A tryptophan, flanked on its helix by other aromatic residues, marked this site on an aminoglycoside phosphotransferase domain-containing protein from Actinomycetes. Loops bearing acidic and basic side chains lay nearby.

Target sequence: MRRVAHTHELEVDGRLVRKRYTSWSRDEHRREWSVLQRVHRHCPGLGPEPISADLLADPPVVTMTVIDGEPLAGVLSPQETKCLAVAITTLWSVSQAGPPALDAWRDDLGYAQKLVRSPWPDADGDVAAAREAALQWWRGPDPVLLRQPPTLTVLGHGDPNLSNYLWDGRRVRIVDFEDAGISDPAAELARLAEHLSARSLDVDSFCARFEVDPIRLRAARRVWAMFWLWLFRPGGPAESRNPPGTANAQARRLLELLSEP

Starting minibinder: MARLSRSERARVERIRADLQKAASEMVDAGRISEEDGDRLYDLLKYLADAILYIGSLDGLEDALDELIEMVFGDDAPDEFREAAEAVLEE

Computed backbone of the complex, before any changes:
């Protein structure tokens, strides 16, 4: 029996994975079990097959099948890129209807605003300029747009890490549904596009494969670029010394996004 | 490229998971609101991702202090600070 380090404790035993939840007060265990069943029912083979659950145990346990393949990472081939887009749009097609209810959509604006408004005493150059541009952005139309519910919702994965997408040479499958819920497709793409794991993607070409409002997508990407700049900023929680220039590169990424119409 | 070792990555994931569990327990006990628990959950997830990507544990204690201040302001529970200190000592 092999234990794999992860957000929760995973024990792989042959063709089965037992997931033991380290935290579950937000119903992570019930949500994942429900979403696994829903995904398996509507789109068999997209994710792990649900086998059993002990949702009342302490800690709770969910048992599911192992998904073959390797986590996507780095520069993706054209086939990997296409199959990733197919996997995501397949997840988005899963019915949102019926019990148990999925978590409702929510926006991230107030949270991002708090981060950008917090003091950044060591910021200078491009980082300071990007922060100032972000503060000005809240006076424009994008925050108003993003507060409105999306015109169409999807079943979203909720965790933008590219490593949740496993490639077996033929298709991409999806794991780790503990954060899944009703979501804004623009926000789902923006989270992935701005996530560190996906920085080797040709993001504009990848996102163009989806039918998503490009204005809403741009606005959502700006929000997520602000989250990452806050983390990378001088004196910040994730200040980088490798790759060199990470904070400046993030600042330029945000400034470029903000300069688009 | 400076990356965290496998054991350092496992430590980052363990720290995130233990602190998310502590936050969840405080929500269950009514010591922090469900909204504050949700904020901590998200911030811990993204902080861990950033640390794993850029490969530095430097400033982790200060990062946790900033997260606590962002969520709670002046009213942070002593129990959460103690959990953070305990995990950092491992």
């Amino acid at each position: 029996m092999r234990r794999v380090a992860h957000t929760h404790e995973l024990e792989v035993d042959g063709r089965l994975v037992r997931k033991r939840y380290t935290s579950w007060s937000r119903d992570e265990h019930r949500r994942e079990w429900s979403v696994l069943q829903r995904v398996h029912r509507h789109c068999p083979g997209l994710g792990p097959e649900p086998i059993s659950a002990d949702l009342l145990a302490d800690p709770p346990v969910v048992t599911m099948t192992v998904i073959d393949g390797e986590p996507l990472a780095g520069v993706l081939s054209p086939q990997e890129t296409k199959c990733l887009a197919v996997a995501i749009t397949t997840l988005w097609s899963v019915s949102q209807a019926g019990p148990p209810a999925l978590d409702a959509w929510r926006d991230d604006l107030g949270y991002a605003q708090k981060l950008v408004r917090s003091p950044w005493p060591d910021a200078d150059g491009d980082v300071a300029a990007a922060r100032e541009a972000a503060l000005q952005w809240w006076r424009g139309p994008d925050p108003v747009l993003l507060r409105q519910p999306p015109t169409l919702t999807v079943l979203g994965h909720g965790d933008p890490n590219l490593s949740n997408y496993l490639w077996d040479g033929r298709r991409v499958r999806i794991v780790d549904f503990e954060d899944a819920g009703i979501s804004d497709p623009a926000a789902e793409l923006a989270r992935l596009a701005e996530h560190l794991s996906a920085r080797s993607l040709d993001v504009d070409s990848f996102c163009a494969r989806f039918e998503v409002d490009p204005i809403r997508l741009r606005a959502a990407r700006r929000v997520w670029a602000m989250f990452w700049l806050w983390l990378f900023r001088p004196g910040g929680p994730a200040e980088s010394r490798n790759p060199p220039g990470t904070a400046n590169a993030q600042a330029r990424r945000l400034l470029e996004l903000l300069s688009e119409p | 490229m400076a990356r965290l070792s496998r054991s350092e990555r496992a430590r980052v994931e363990r720290i995130r998971a233990d602190l998310q569990k502590a936050a969840s327990e405080m929500v269950d006990a009514g010591r922090i609101s469900e909204e504050d628990g949700d904020r901590l959950y998200d911030l811990l997830k993204y902080l861990a991702d950033a640390i794993l990507y850029i490969g530095s544990l430097d400033g982790l204690e200060d990062a946790l202090d900033e997260l606590i201040e962002m969520v709670f302001g002046d009213d942070a529970p002593d129990e959460f600070r103690e959990a953070a200190e305990a995990v950092l000592e491992e």

All structures and effects described here came from computational prediction, and real binding may differ. The 90-residue binder faced the target mainly through its second helix. Each trial was compared with the baseline, the best design up to that point.

## Trial 1

The edits were Y to H at position 41 and D to L at position 58. Binder Y41, on helix 2, had rested against target R26 and hydrogen-bonded to D179, while loop residue D58 had no stable contact. The pair seemed to leave predicted affinity lower. The binder could no longer be placed reliably, so neither edit could be singled out.

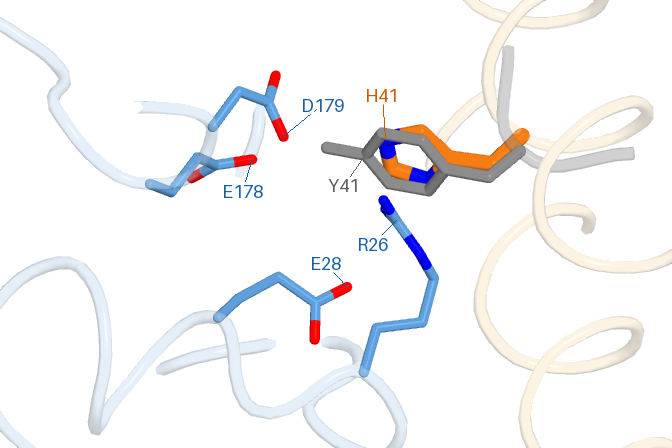
Y to H at position 41 beside target R26, E28 and D179, with the old side chain gray, the new one orange and target residues blue. Each close-up shows one of several predicted models, with close polar atoms joined by dashes; the text goes by what most predictions agree on, which may be fewer bonds.

## Trial 2

Helix 1 received A to S at position 10 and A to V at position 17, where the alanines had grazed target A5 and leaned on target T7, respectively. The modelled binder appeared about as potent as the baseline. Both replacements kept the same partners, suggesting that this edge tolerated small changes.

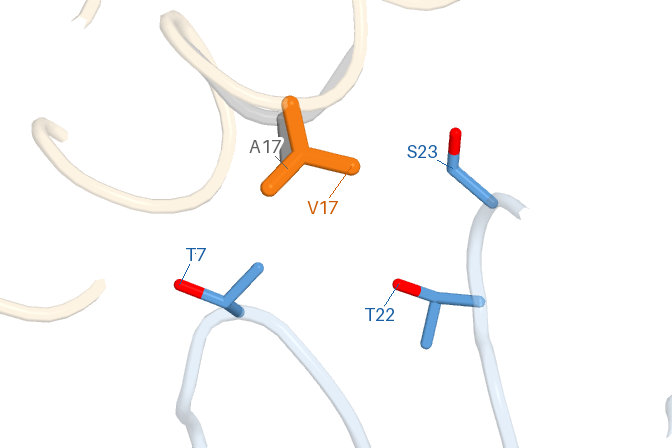
A to V at position 17 near target T7, T22 and S23.

## Trial 3

A to I at position 10 accompanied A to F at position 50. Binder A10 had brushed target A5, and A50, on helix 2, had lightly touched target L196, W228, L231, F232 and A238. This form was predicted to grip less tightly. No dependable binding arrangement emerged. A phenyl ring may have overfilled the space around position 50, though the isoleucine could also have contributed.

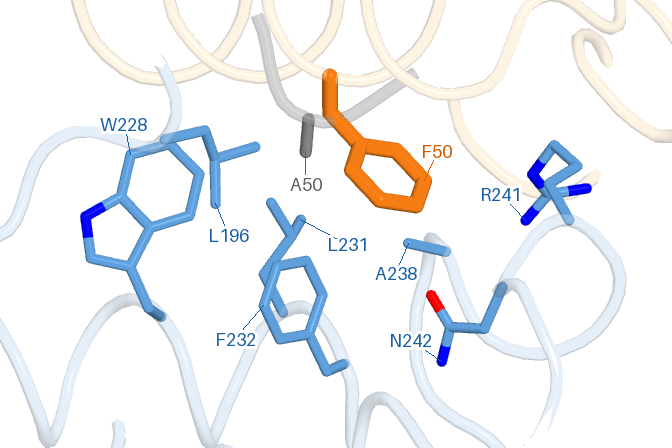
A to F at position 50 among target L196, W228, L231 and F232.

## Trial 4

The edits were E to S at position 13, which had skimmed target H6 and T7, and R to K at position 39, which had lain against target Y111. On this prediction, binding was little different. The serine made no lasting contact, and the lysine kept Y111 while sitting near the like charge of target K114. Swapping one long, basic side chain for another probably changed little.

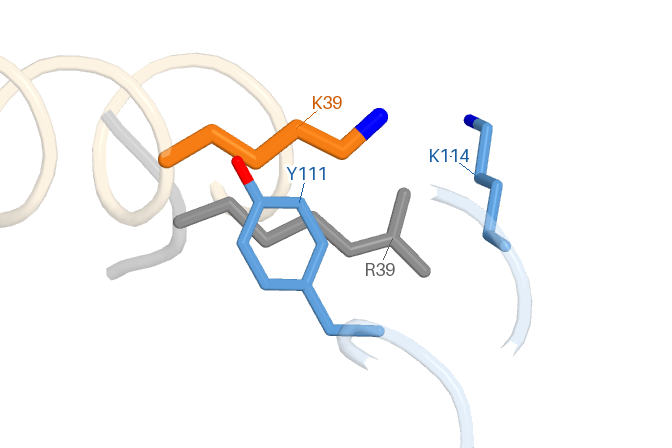
R to K at position 39 beside target Y111 and K114.

## Trial 5

Helix 2 received D to N at position 38 and L to V at position 43. Binder D38 had formed salt bridges with target R26 and R106, and L43 had touched Y111. The computed effect on binding was roughly neutral. The asparagine only brushed those arginines, while the valine met target F227 and W230. Either the salt bridges mattered little or the new packing offset their loss.

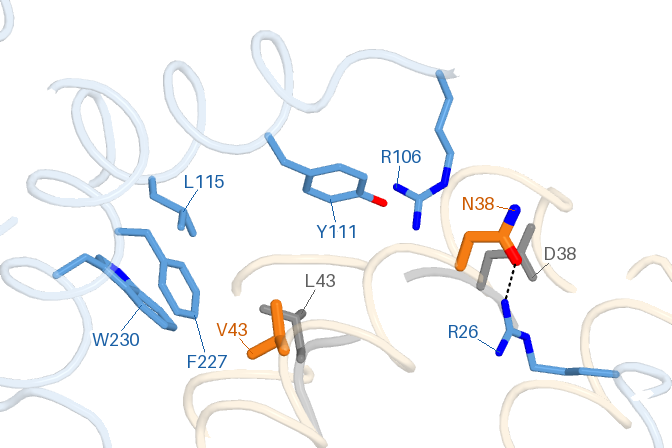
L to V at position 43 and D to N at position 38, with target R26, R106, Y111, F227 and W230.

## Trial 6

D to F at position 42 came with Y to L at position 46, both on helix 2. Binder D42 had made a salt bridge with target R106, and Y46 had contacted P160 and W224. Predicted affinity ended up far higher, and this design became the baseline.

The binder shifted, setting F42 against target Y111, W224 and F227, and L46 against F227, W228 and L231. Binder K45 also gained a salt bridge with target D159. Nonpolar side chains probably suited this aromatic surface better than a carboxylate and a phenol, although the credit could not be divided.

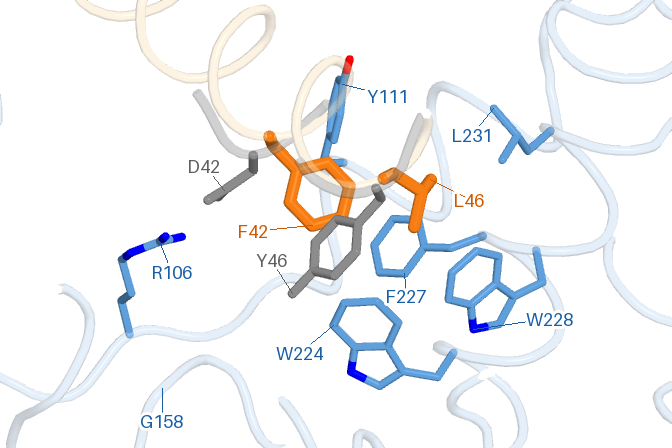
Y to L at position 46 and D to F at position 42 among target Y111, W224, F227, W228 and L231.

## Trial 7

The edits were G to N at position 59 and M to F at position 70. The loop glycine's backbone had hydrogen-bonded to target R241, and the helix 3 methionine had touched target K114, L115 and W230. The modelled binder appeared more potent, and both edits were carried forward. N59 merely grazed target S240 and R241, while F70 settled against L115, S118 and W230. Its rigid ring may have covered that patch better, though neither edit was made alone.

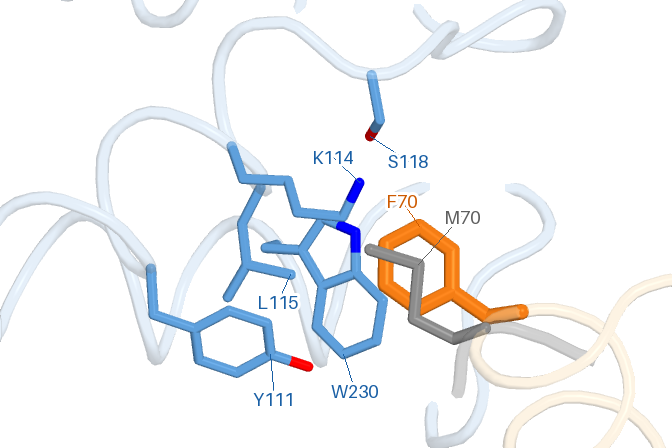
M to F at position 70 near target L115, S118 and W230.

## Trial 8

L to M at position 46 was paired with A to V at position 63. Binder L46 had contacted target W224 and W228, and A63, on helix 3, had touched R241. This form was expected to hold the target less tightly. The methionine kept both tryptophans and added F227, while the valine met target P237. Binder I54 lost target L196 and N242, hinting that added bulk had displaced the binder.

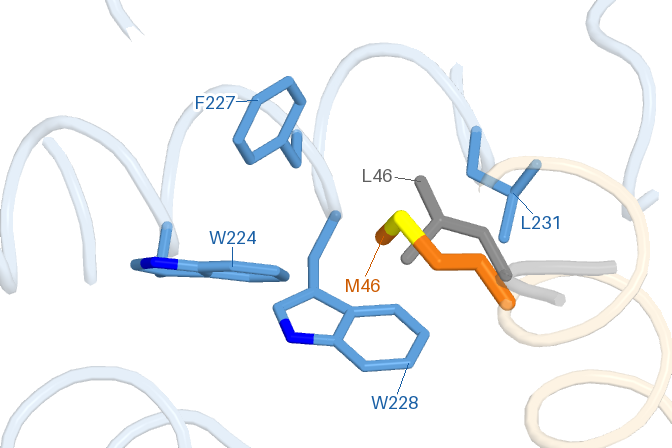
L to M at position 46 against target W224, F227 and W228.

## Trial 9

The edit was F to L at position 70, where the ring had rested on target L115, S118 and W230. By this prediction, binding weakened. Leucine retained L115 and W230 but lost S118, and binder Y53 and I54 changed partners. Hydrophobicity alone seemed insufficient here; the ring's reach or flat shape probably counted.

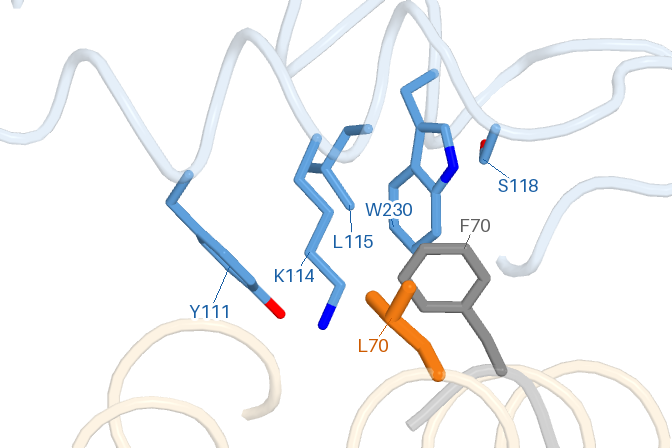
F to L at position 70 beside target L115, S118 and W230.

## Trial 10

L to M at position 46 was tried alone, replacing the leucine that lay against target W224 and W228. Judged against the baseline, the predicted effect was about neutral. Methionine contacted target F227 and W228, apparently an adequate nonpolar substitute. That implicated the valine at position 63, alone or in combination, in trial 8.

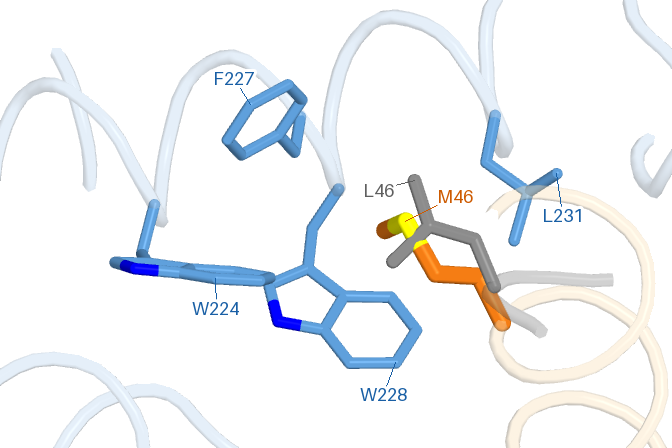
L to M at position 46 among target W224, F227, W228 and L231.

## Trial 11

The edits were L to Y at position 47 and F to M at position 70. Binder L47, on helix 2, had touched target A238, and F70 had covered L115, S118 and W230. Together they left computed affinity far lower. Both new residues contacted target P237, and the methionine kept W230 but lost L115 and S118. Removing the ring probably hurt, as in trial 9, and tyrosine may have crowded the target loop.

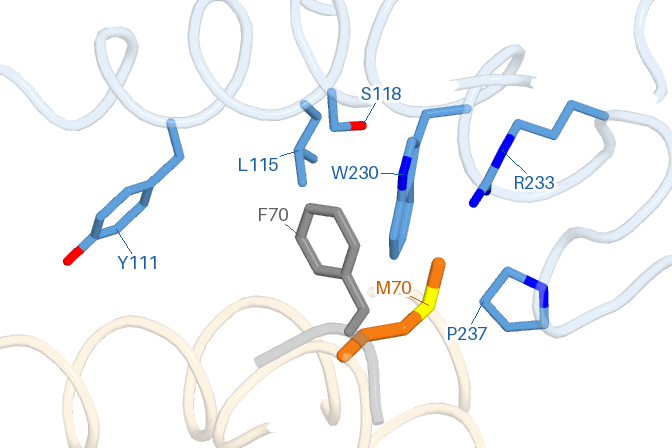
F to M at position 70 with target L115, S118, W230 and P237.

## Trial 12

The edit was A to G at position 63, whose methyl group had touched target R241. The binder was predicted to be more potent and became the baseline. Glycine only skimmed target P237, but binder L47 gained packing with target L231 and P237. Although glycine usually destabilizes helices, removing the methyl may have let the target loop sit more comfortably, consistent with valine's showing in trial 8.

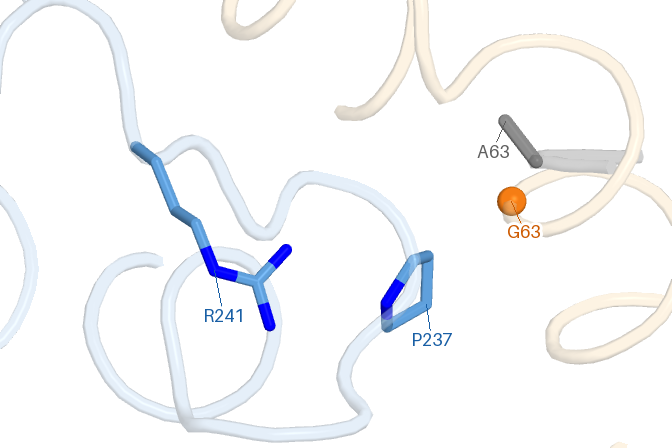
A to G at position 63 near target P237 and R241.

## Trial 13

F to W at position 42 accompanied K to G at position 45. Binder F42 had nestled against target Y111, W224 and F227, and K45 had formed salt bridges with D159 and D179. The modelled grip was far weaker. Tryptophan kept W224 but traded Y111 and F227 for R106, and glycine made no persistent contact. Poorer aromatic fit, lost charge pairing or a less stable helix could each have contributed.

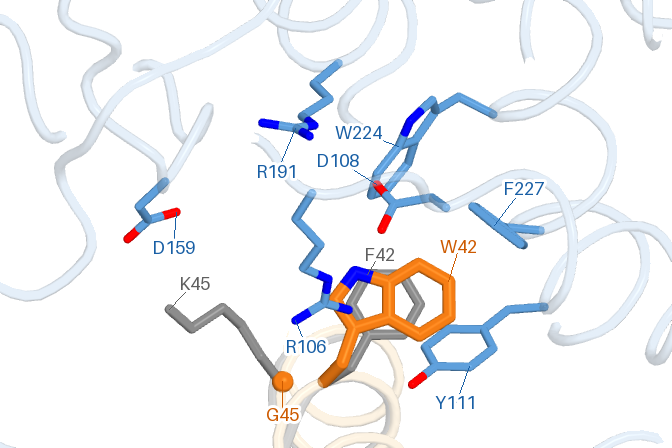
F to W at position 42 and K to G at position 45, with target R106, Y111, D159, W224 and F227.

## Trial 14

The edit was Q to R at position 20, on helix 1, where glutamine had brushed target S23. On this prediction, binding stayed much the same. Arginine reached target T7 but formed no salt bridge, which may explain why its charge added little.

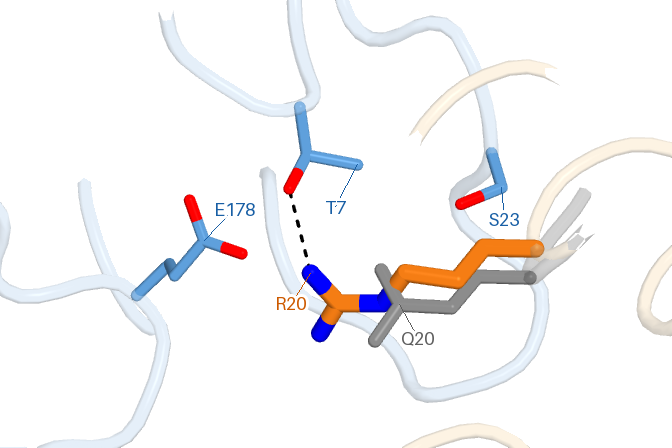
Q to R at position 20 near target T7, S23 and E178.

## Trial 15

The edits were Y to W at position 41 and I to Q at position 54. Binder Y41 had lain against target R26 and D179, hydrogen-bonding to the latter, and I54, on helix 2, had touched F232 and S240. The computed effect was a reduction in binding. Tryptophan contacted target R26 and E28 without that hydrogen bond, and glutamine moved to L196. Losing either the hydroxyl or the nonpolar contact with F232 could have been responsible.

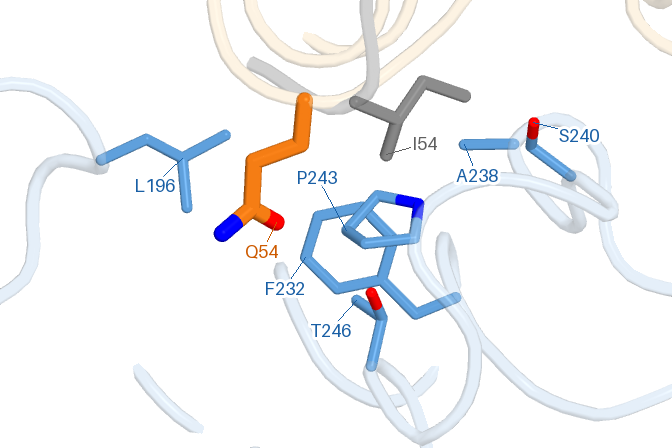
I to Q at position 54 among target L196, F232 and S240.

## What the target favored

The best design came from trial 12 and was predicted to bind far better than the start, with a confidently modelled interface. It carried the new residues F42, L46, N59, G63 and F70.

Final sequence: MARLSRSERARVERIRADLQKAASEMVDAGRISEEDGDRLYFLLKLLADAILYIGSLDNLEDGLDELIEFVFGDDAPDEFREAAEAVLEE

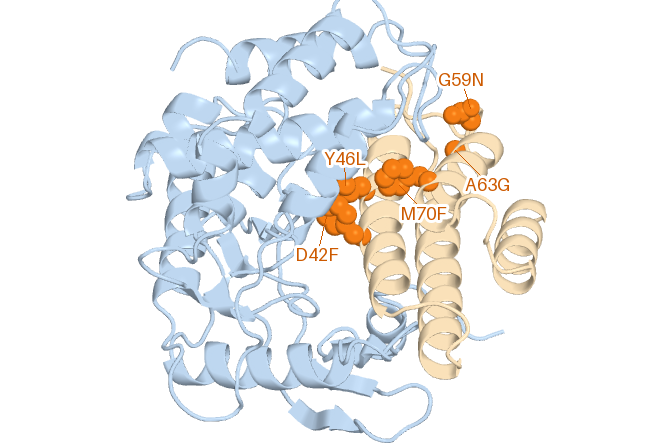
The final complex, with the target pale blue, the binder pale orange and side chains that differ from the start as orange spheres.

The predictions favored nonpolar packing along the target's aromatic helix: phenylalanine at binder position 42 against target Y111, W224 and F227, and leucine or methionine at 46 against F227 and W228. Phenylalanine at binder position 70 suited target L115 and W230, and glycine at 63 outperformed alanine beside target P237. These last preferences had the clearest support, from single edits.

Paired edits more tentatively favored keeping binder Y41 and K45 for target D179 and D159, and binder L47, A50 and I54 for the region around target L231 and F232. The modest helix 1 edits of trials 2, 4 and 14 made little predicted difference. The results argued against extra bulk at binder positions 42, 47, 50 and 63, replacing the tyrosine at 41, stripping the lysine from 45, adding polarity at 54, and giving up the ring at 70.